# Mutating a minibinder against an anti-sigma regulatory factor

The target is an anti-sigma regulatory factor from Mycobacteriales.

Target sequence: MLETRTGEDTLERIQQVLDETWAAHEIPDIARMHVELAVSEIASNIIEHSADGKPVRLRMEVALLPDAVRITFTDDGHAAPVDLSTVAMPDDTAERGRGLAIAHRVLDEISYRRDADGNHWTLVRRLST

Starting binder: PPHRTKEELEAAYIAAYEEIEELRDEAGGNSPEVHELFFESKRRLYDAYSAALAEFERRERAQ

Nothing here was measured: all structures and effects on binding come from a structure prediction model.

## Step 1: H3L+E8V

The binder's H3, in the opening loop, grazes target E26, and its E8, in helix 1, grazes target I30. When H3L+E8V is introduced, predicted binding improves, and this variant becomes the baseline.

The binder shifts, leaving L3 without a steady partner and V8 still brushing target I30. Removing an acid near target D29 may help, but neither mutation is tested alone.

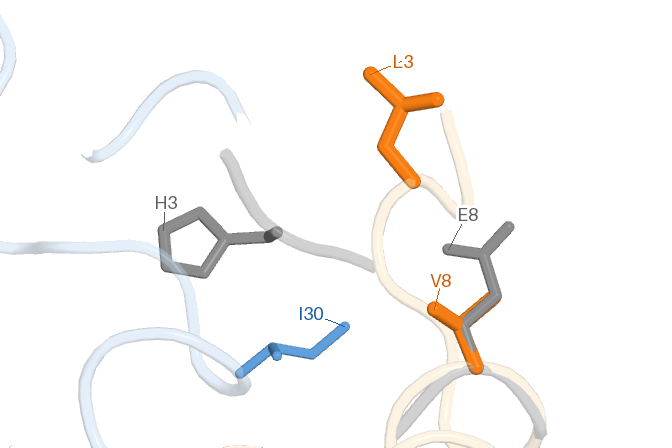
H3L+E8V near target I30, with old side chains gray, new ones orange and target residues blue. Each close-up shows one of several predicted models, with close polar atoms joined by dashes; only those that persist from model to model count as bonds in the text.

## Step 2: A51Y+A52K

In helix 2, A51 lightly touches target R32 and E36, and A52 target D29 and R32. Should the binder carry A51Y+A52K, its affinity is expected to fall sharply.

In a shifted pose, K52 forms a salt bridge with target E36, while Y51 only skims target D19. The bulky ring may fit poorly, though either mutation could be responsible.

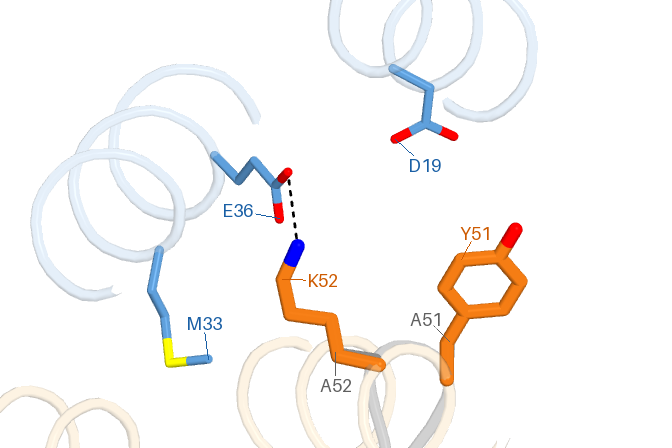
A51Y+A52K with target D19, M33 and E36.

## Step 3: R44Y

The binder is changed by R44Y, replacing a helix 2 arginine that lies against target S40, forms a salt bridge with target E41 and hydrogen-bonds to target S44. What follows is a predicted loss in binding.

Y44 merely grazes target R98. A neutral, rigid ring probably cannot replace arginine's charge and reach.

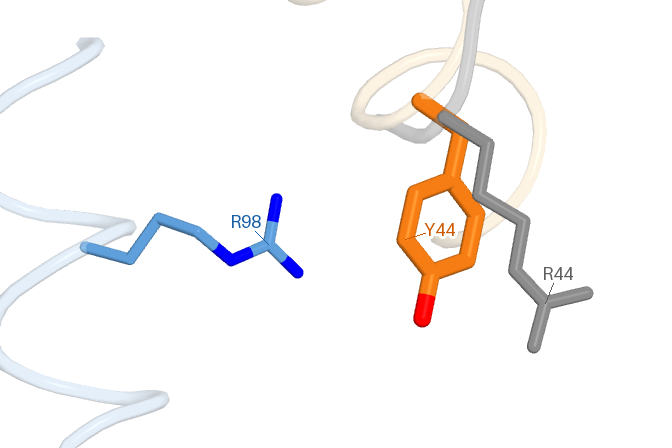
R44Y with target R98.

## Step 4: V8E+L9I

In helix 1, V8 brushes target I30 and L9 rests on target D29. Relative to the baseline, V8E+L9I makes the modelled interaction weaker.

I9 keeps the leucine's contact, but E8 now sits close to target D29. Repulsion between the two acids is a plausible cause, consistent with step 1.

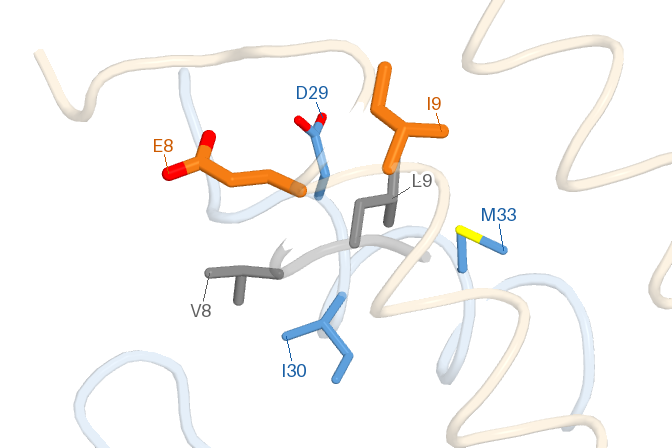
V8E+L9I with target D29, I30 and M33.

## Step 5: A52Q

Binder A52 has only glancing contact with target D29 and R32. After A52Q, the binder is predicted to hold on about as tightly as the baseline, which stays unchanged.

Q52 settles against target R32 and M33, so added contact need not bring a gain.

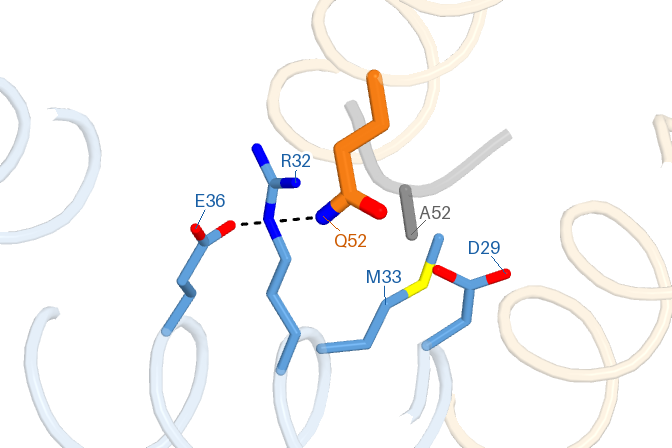
A52Q with target D29, R32, M33 and E36.

## Step 6: Y13R+A48N

Binder Y13 and A48, one on each helix, both press on target M33. The prediction for Y13R+A48N: a far worse binder.

The model finds no reliable placement for this variant. The methionine probably prefers nonpolar neighbors, and both mutations make its surroundings more polar.

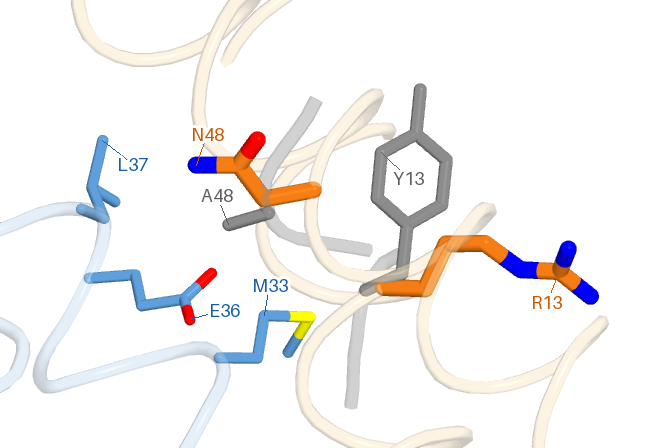
Y13R+A48N overlaid on the earlier pose, with target M33, E36 and L37.

## Step 7: A51R

Binder A51 scarcely reaches target R32 and E36. When A51R is introduced, predicted binding improves greatly, and the mutation joins the baseline.

With a shift in pose, R51 forms a salt bridge with target E36 and lies along target Q15, hydrogen-bonding to it. Its long, positively charged side chain apparently engages polar partners that alanine cannot.

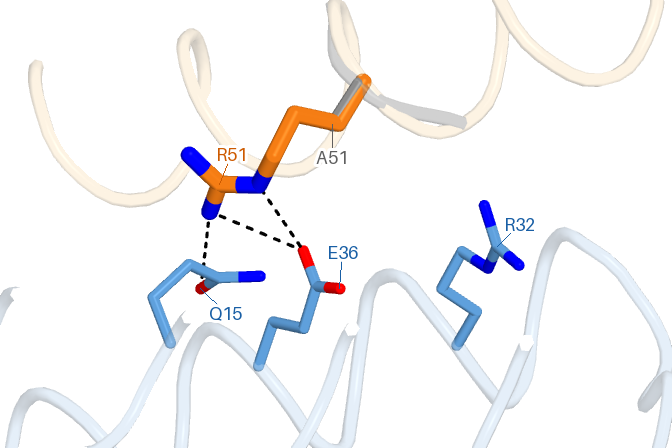
A51R with target Q15, R32 and E36.

## Step 8: L3H+L37F

Binder L3 has no steady partner, while L37, in helix 2, rests on target A94 and E95 and makes a backbone hydrogen bond with target R98. Should the binder carry L3H+L37F, its affinity is expected to fall.

H3 stays free, and F37 meets target E41, R98, G99 and I102. The binder shifts, and helix 1 loses contacts with target A101, I102 and R105, which may outweigh the new ones.

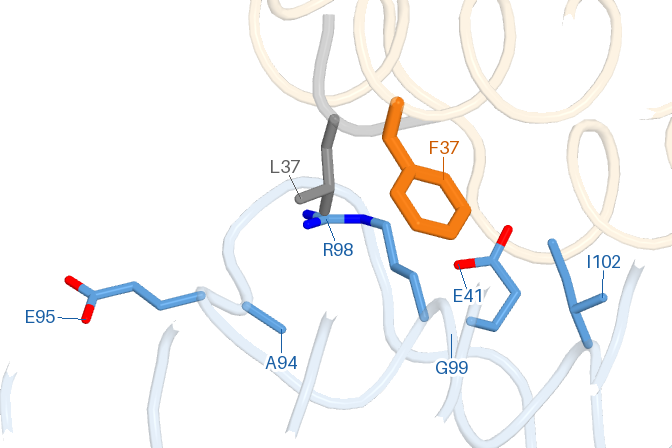
L37F with target E41, A94, E95, R98, G99 and I102.

## Step 9: L45Y

The binder is changed by L45Y, where the helix 2 leucine nestles against target M33 and L37. The computed result is severely impaired binding.

The binder adopts a different pose, with no lasting contact for Y45. This hydrophobic spot probably cannot accommodate a larger ring with a polar tip.

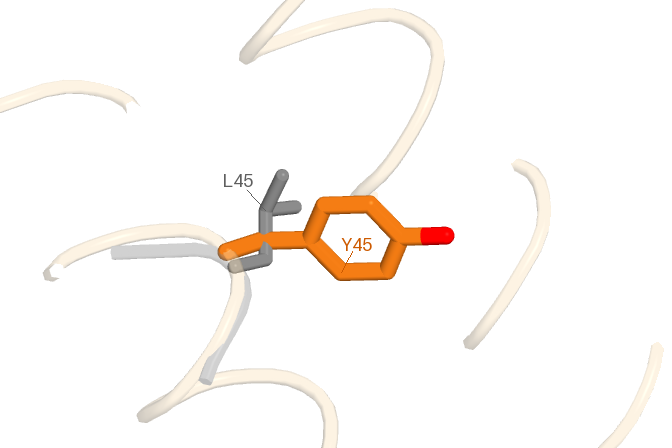
L45Y, with the old binder overlaid on the new pose.

## Step 10: L37F

Binder L37, which contacts target A94, E95 and R98, now changes alone. Relative to the baseline, L37F makes the predicted interaction weaker.

F37 finds the same partners as in step 8, and binder E19, I20 and L23 again lose their respective contacts with target R105, I102 and A101. Phenylalanine alone is therefore enough to do harm, perhaps by levering helix 1 out of position.

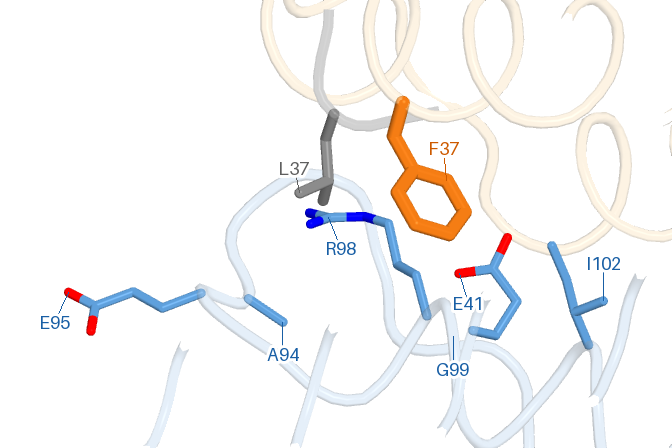
L37F with target E41, A94, E95, R98, G99 and I102.

## Step 11: E19N+S41Q

E19, in helix 1, forms a salt bridge with target R105, and S41, in helix 2, hydrogen-bonds to target E41 and R98. After E19N+S41Q, the modelled binder holds on far more loosely than the baseline.

Neither new residue keeps a partner, and nearby packing is lost. Asparagine lacks the charge and glutamine may be too long for the serine's niche, but their effects cannot be separated.

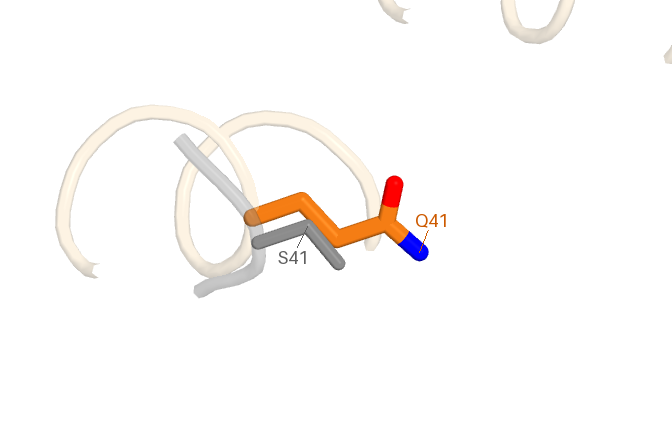
S41Q, with the old binder overlaid on the new pose.

## Step 12: A16T

Binder A16, in helix 1, makes no steady contact with the target. The prediction for A16T: a better binder, which becomes the baseline.

T16 hydrogen-bonds to target H34, although binder R59 loses a salt bridge with target E26. Threonine seems small enough to add a hydroxyl without disturbing the pose.

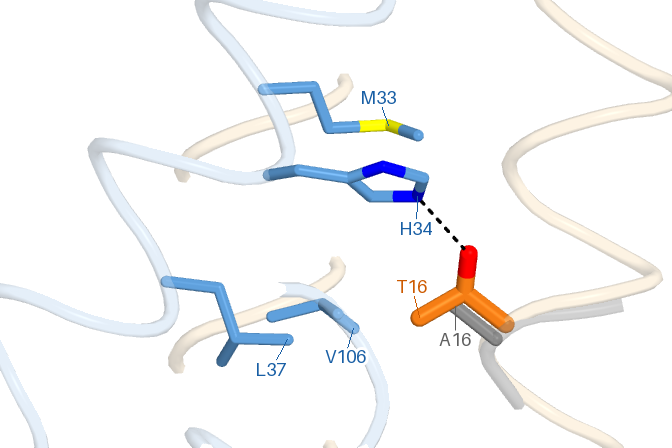
A16T with target M33, H34, L37 and V106.

## Step 13: L3H

The binder's loop residue L3 has no lasting partner. When L3H is introduced, predicted binding is essentially unchanged, and the baseline keeps leucine.

H3 is equally unengaged. This suggests that the gain in step 1 owed more to E8V.

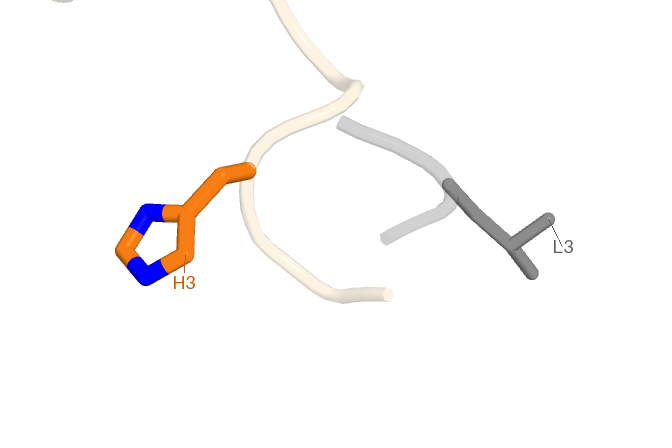
L3H, with the old binder overlaid on the new pose.

## Step 14: R4A

R4, in the same loop, also lacks a stable target contact. Should the binder carry R4A, its affinity is expected to hold steady, so arginine stays.

A4 just skims target D29 and I30. These loop side chains appear to contribute little.

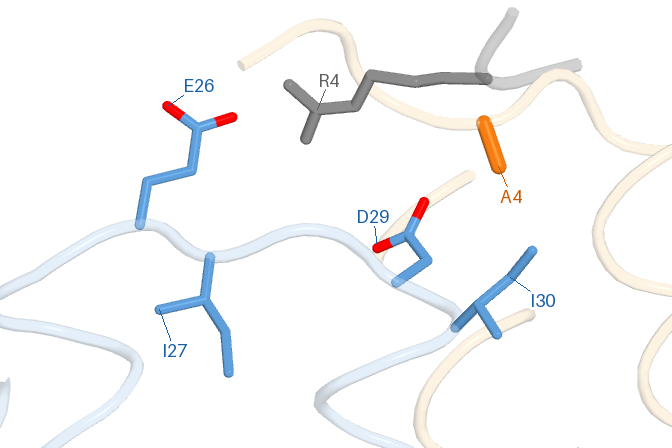
R4A with target E26, I27, D29 and I30.

## Step 15: Y13H

The binder is changed by Y13H, replacing the helix 1 ring that covers target M33. What follows is a large predicted loss in binding.

No dependable pose emerges, so new contacts cannot be read. Histidine is smaller and more polar than tyrosine and probably covers the methionine poorly, as arginine may have in step 6.

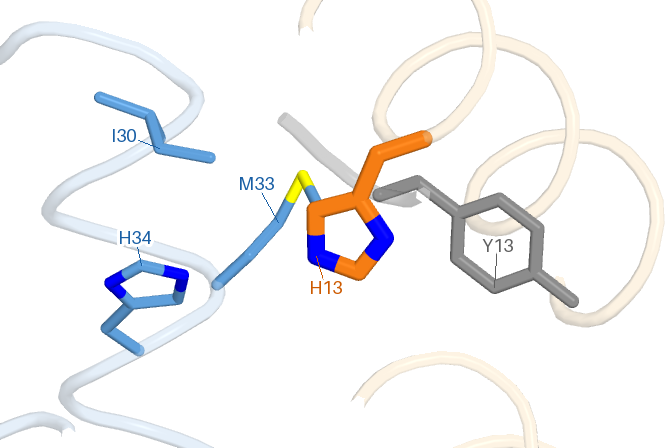
Y13H with target I30, M33 and H34.

## Step 16: F38W+A48E

In helix 2, F38 leans on target R98 and A48 on target M33. Relative to the baseline, F38W+A48E makes the computed interaction much weaker.

The binder sits differently, with neither new residue engaged. Like N48 earlier, E48 may be too large and polar for the methionine, though tryptophan's bulk could also matter.

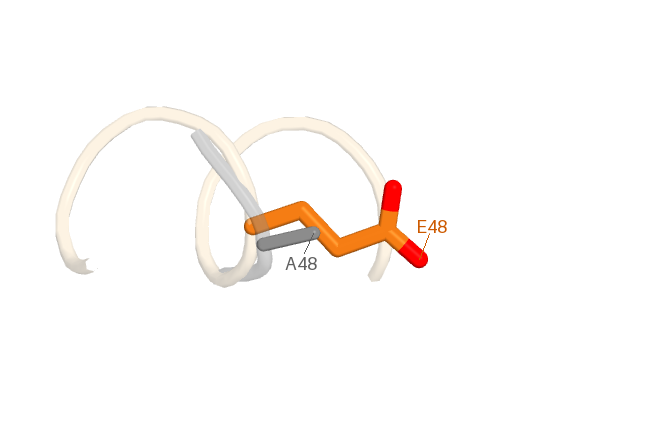
A48E, with the old binder overlaid on the new pose.

## Step 17: E19I+S41L

Binder E19 pairs with target R105, and binder S41 with target E41 and R98. After E19I+S41L, the binder is predicted to hold on more loosely than the baseline.

The pose changes, and neither replacement finds a steady partner. Hydrophobic side chains cannot make the salt bridge or hydrogen bonds, which likely explains the loss.

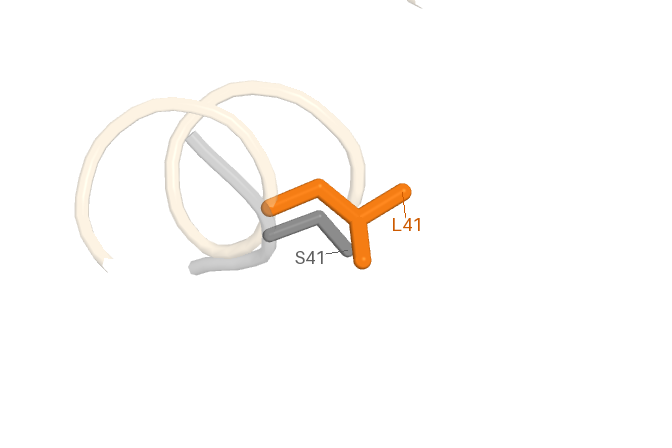
S41L, with the old binder overlaid on the new pose.

## Step 18: E19A+E55V

Binder E19 bridges to target R105, while E55, in helix 2, lies against target R32. The prediction for E19A+E55V: a worse binder.

Both contacts vanish in a different pose. Every variant lacking E19 fares worse, which suggests its charge matters, although each carries a second mutation.

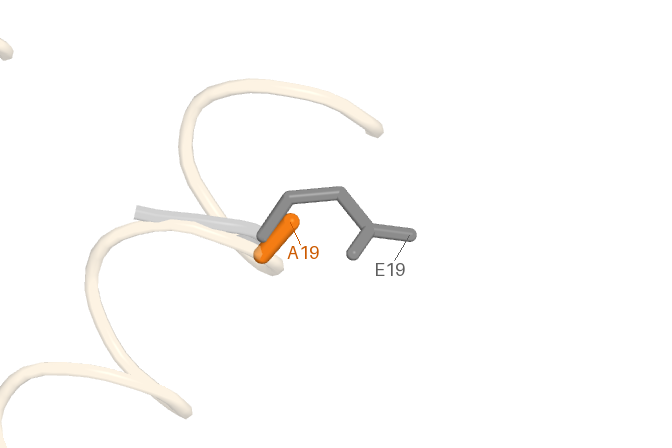
E19A, with the old binder overlaid on the new pose.

## Step 19: L23P+L45F

L23, in helix 1, fits against target A101, I102 and R105, and binder L45 against target M33 and L37. When L23P+L45F is introduced, predicted binding is greatly weakened.

The model cannot place this variant reliably. Proline tends to break helices, and phenylalanine may crowd position 45 as tyrosine seems to; either could suffice.

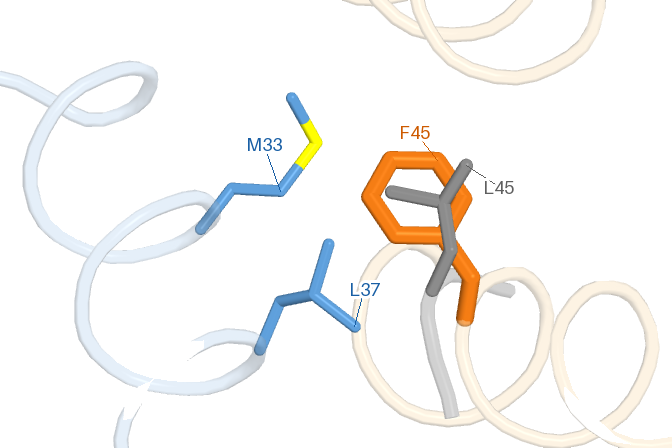
L45F overlaid on the earlier pose, with target M33 and L37.

## The best design and what the target favors

The best design is the baseline from step 12. It carries H3L+E8V+A16T+A51R and is predicted to bind far better than the start.

Final binder: PPLRTKEVLEAAYIATYEEIEELRDEAGGNSPEVHELFFESKRRLYDAYSRALAEFERRERAQ

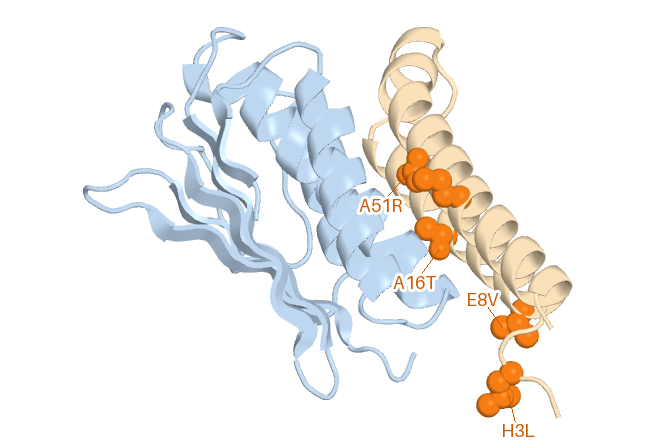
The final complex, with the target pale blue, the binder pale orange and the mutated side chains as orange spheres.

The predictions favor a snug nonpolar surface around target M33, made of binder Y13, L45, A48 and Y49. Single mutations support tyrosine at 13 and leucine at 45 most clearly. Binder I20 and L23 cover a second hydrophobic patch around target I102.

Around these patches, the predictions favor matched polar groups. On the binder, that means arginine at 44 for target E41, arginine at 51 for target E36 and Q15, and acids at 19, 22 and 26 facing target R105. Small hydroxyl side chains suit binder positions 16 and 41, the first reaching target H34 and the second target E41 and R98.

They disfavor aromatic replacements for the binder's leucines at 37 and 45. Paired mutations also argue, less directly, against an acid at 8, proline at 23, larger side chains at 41 and polar ones at 48.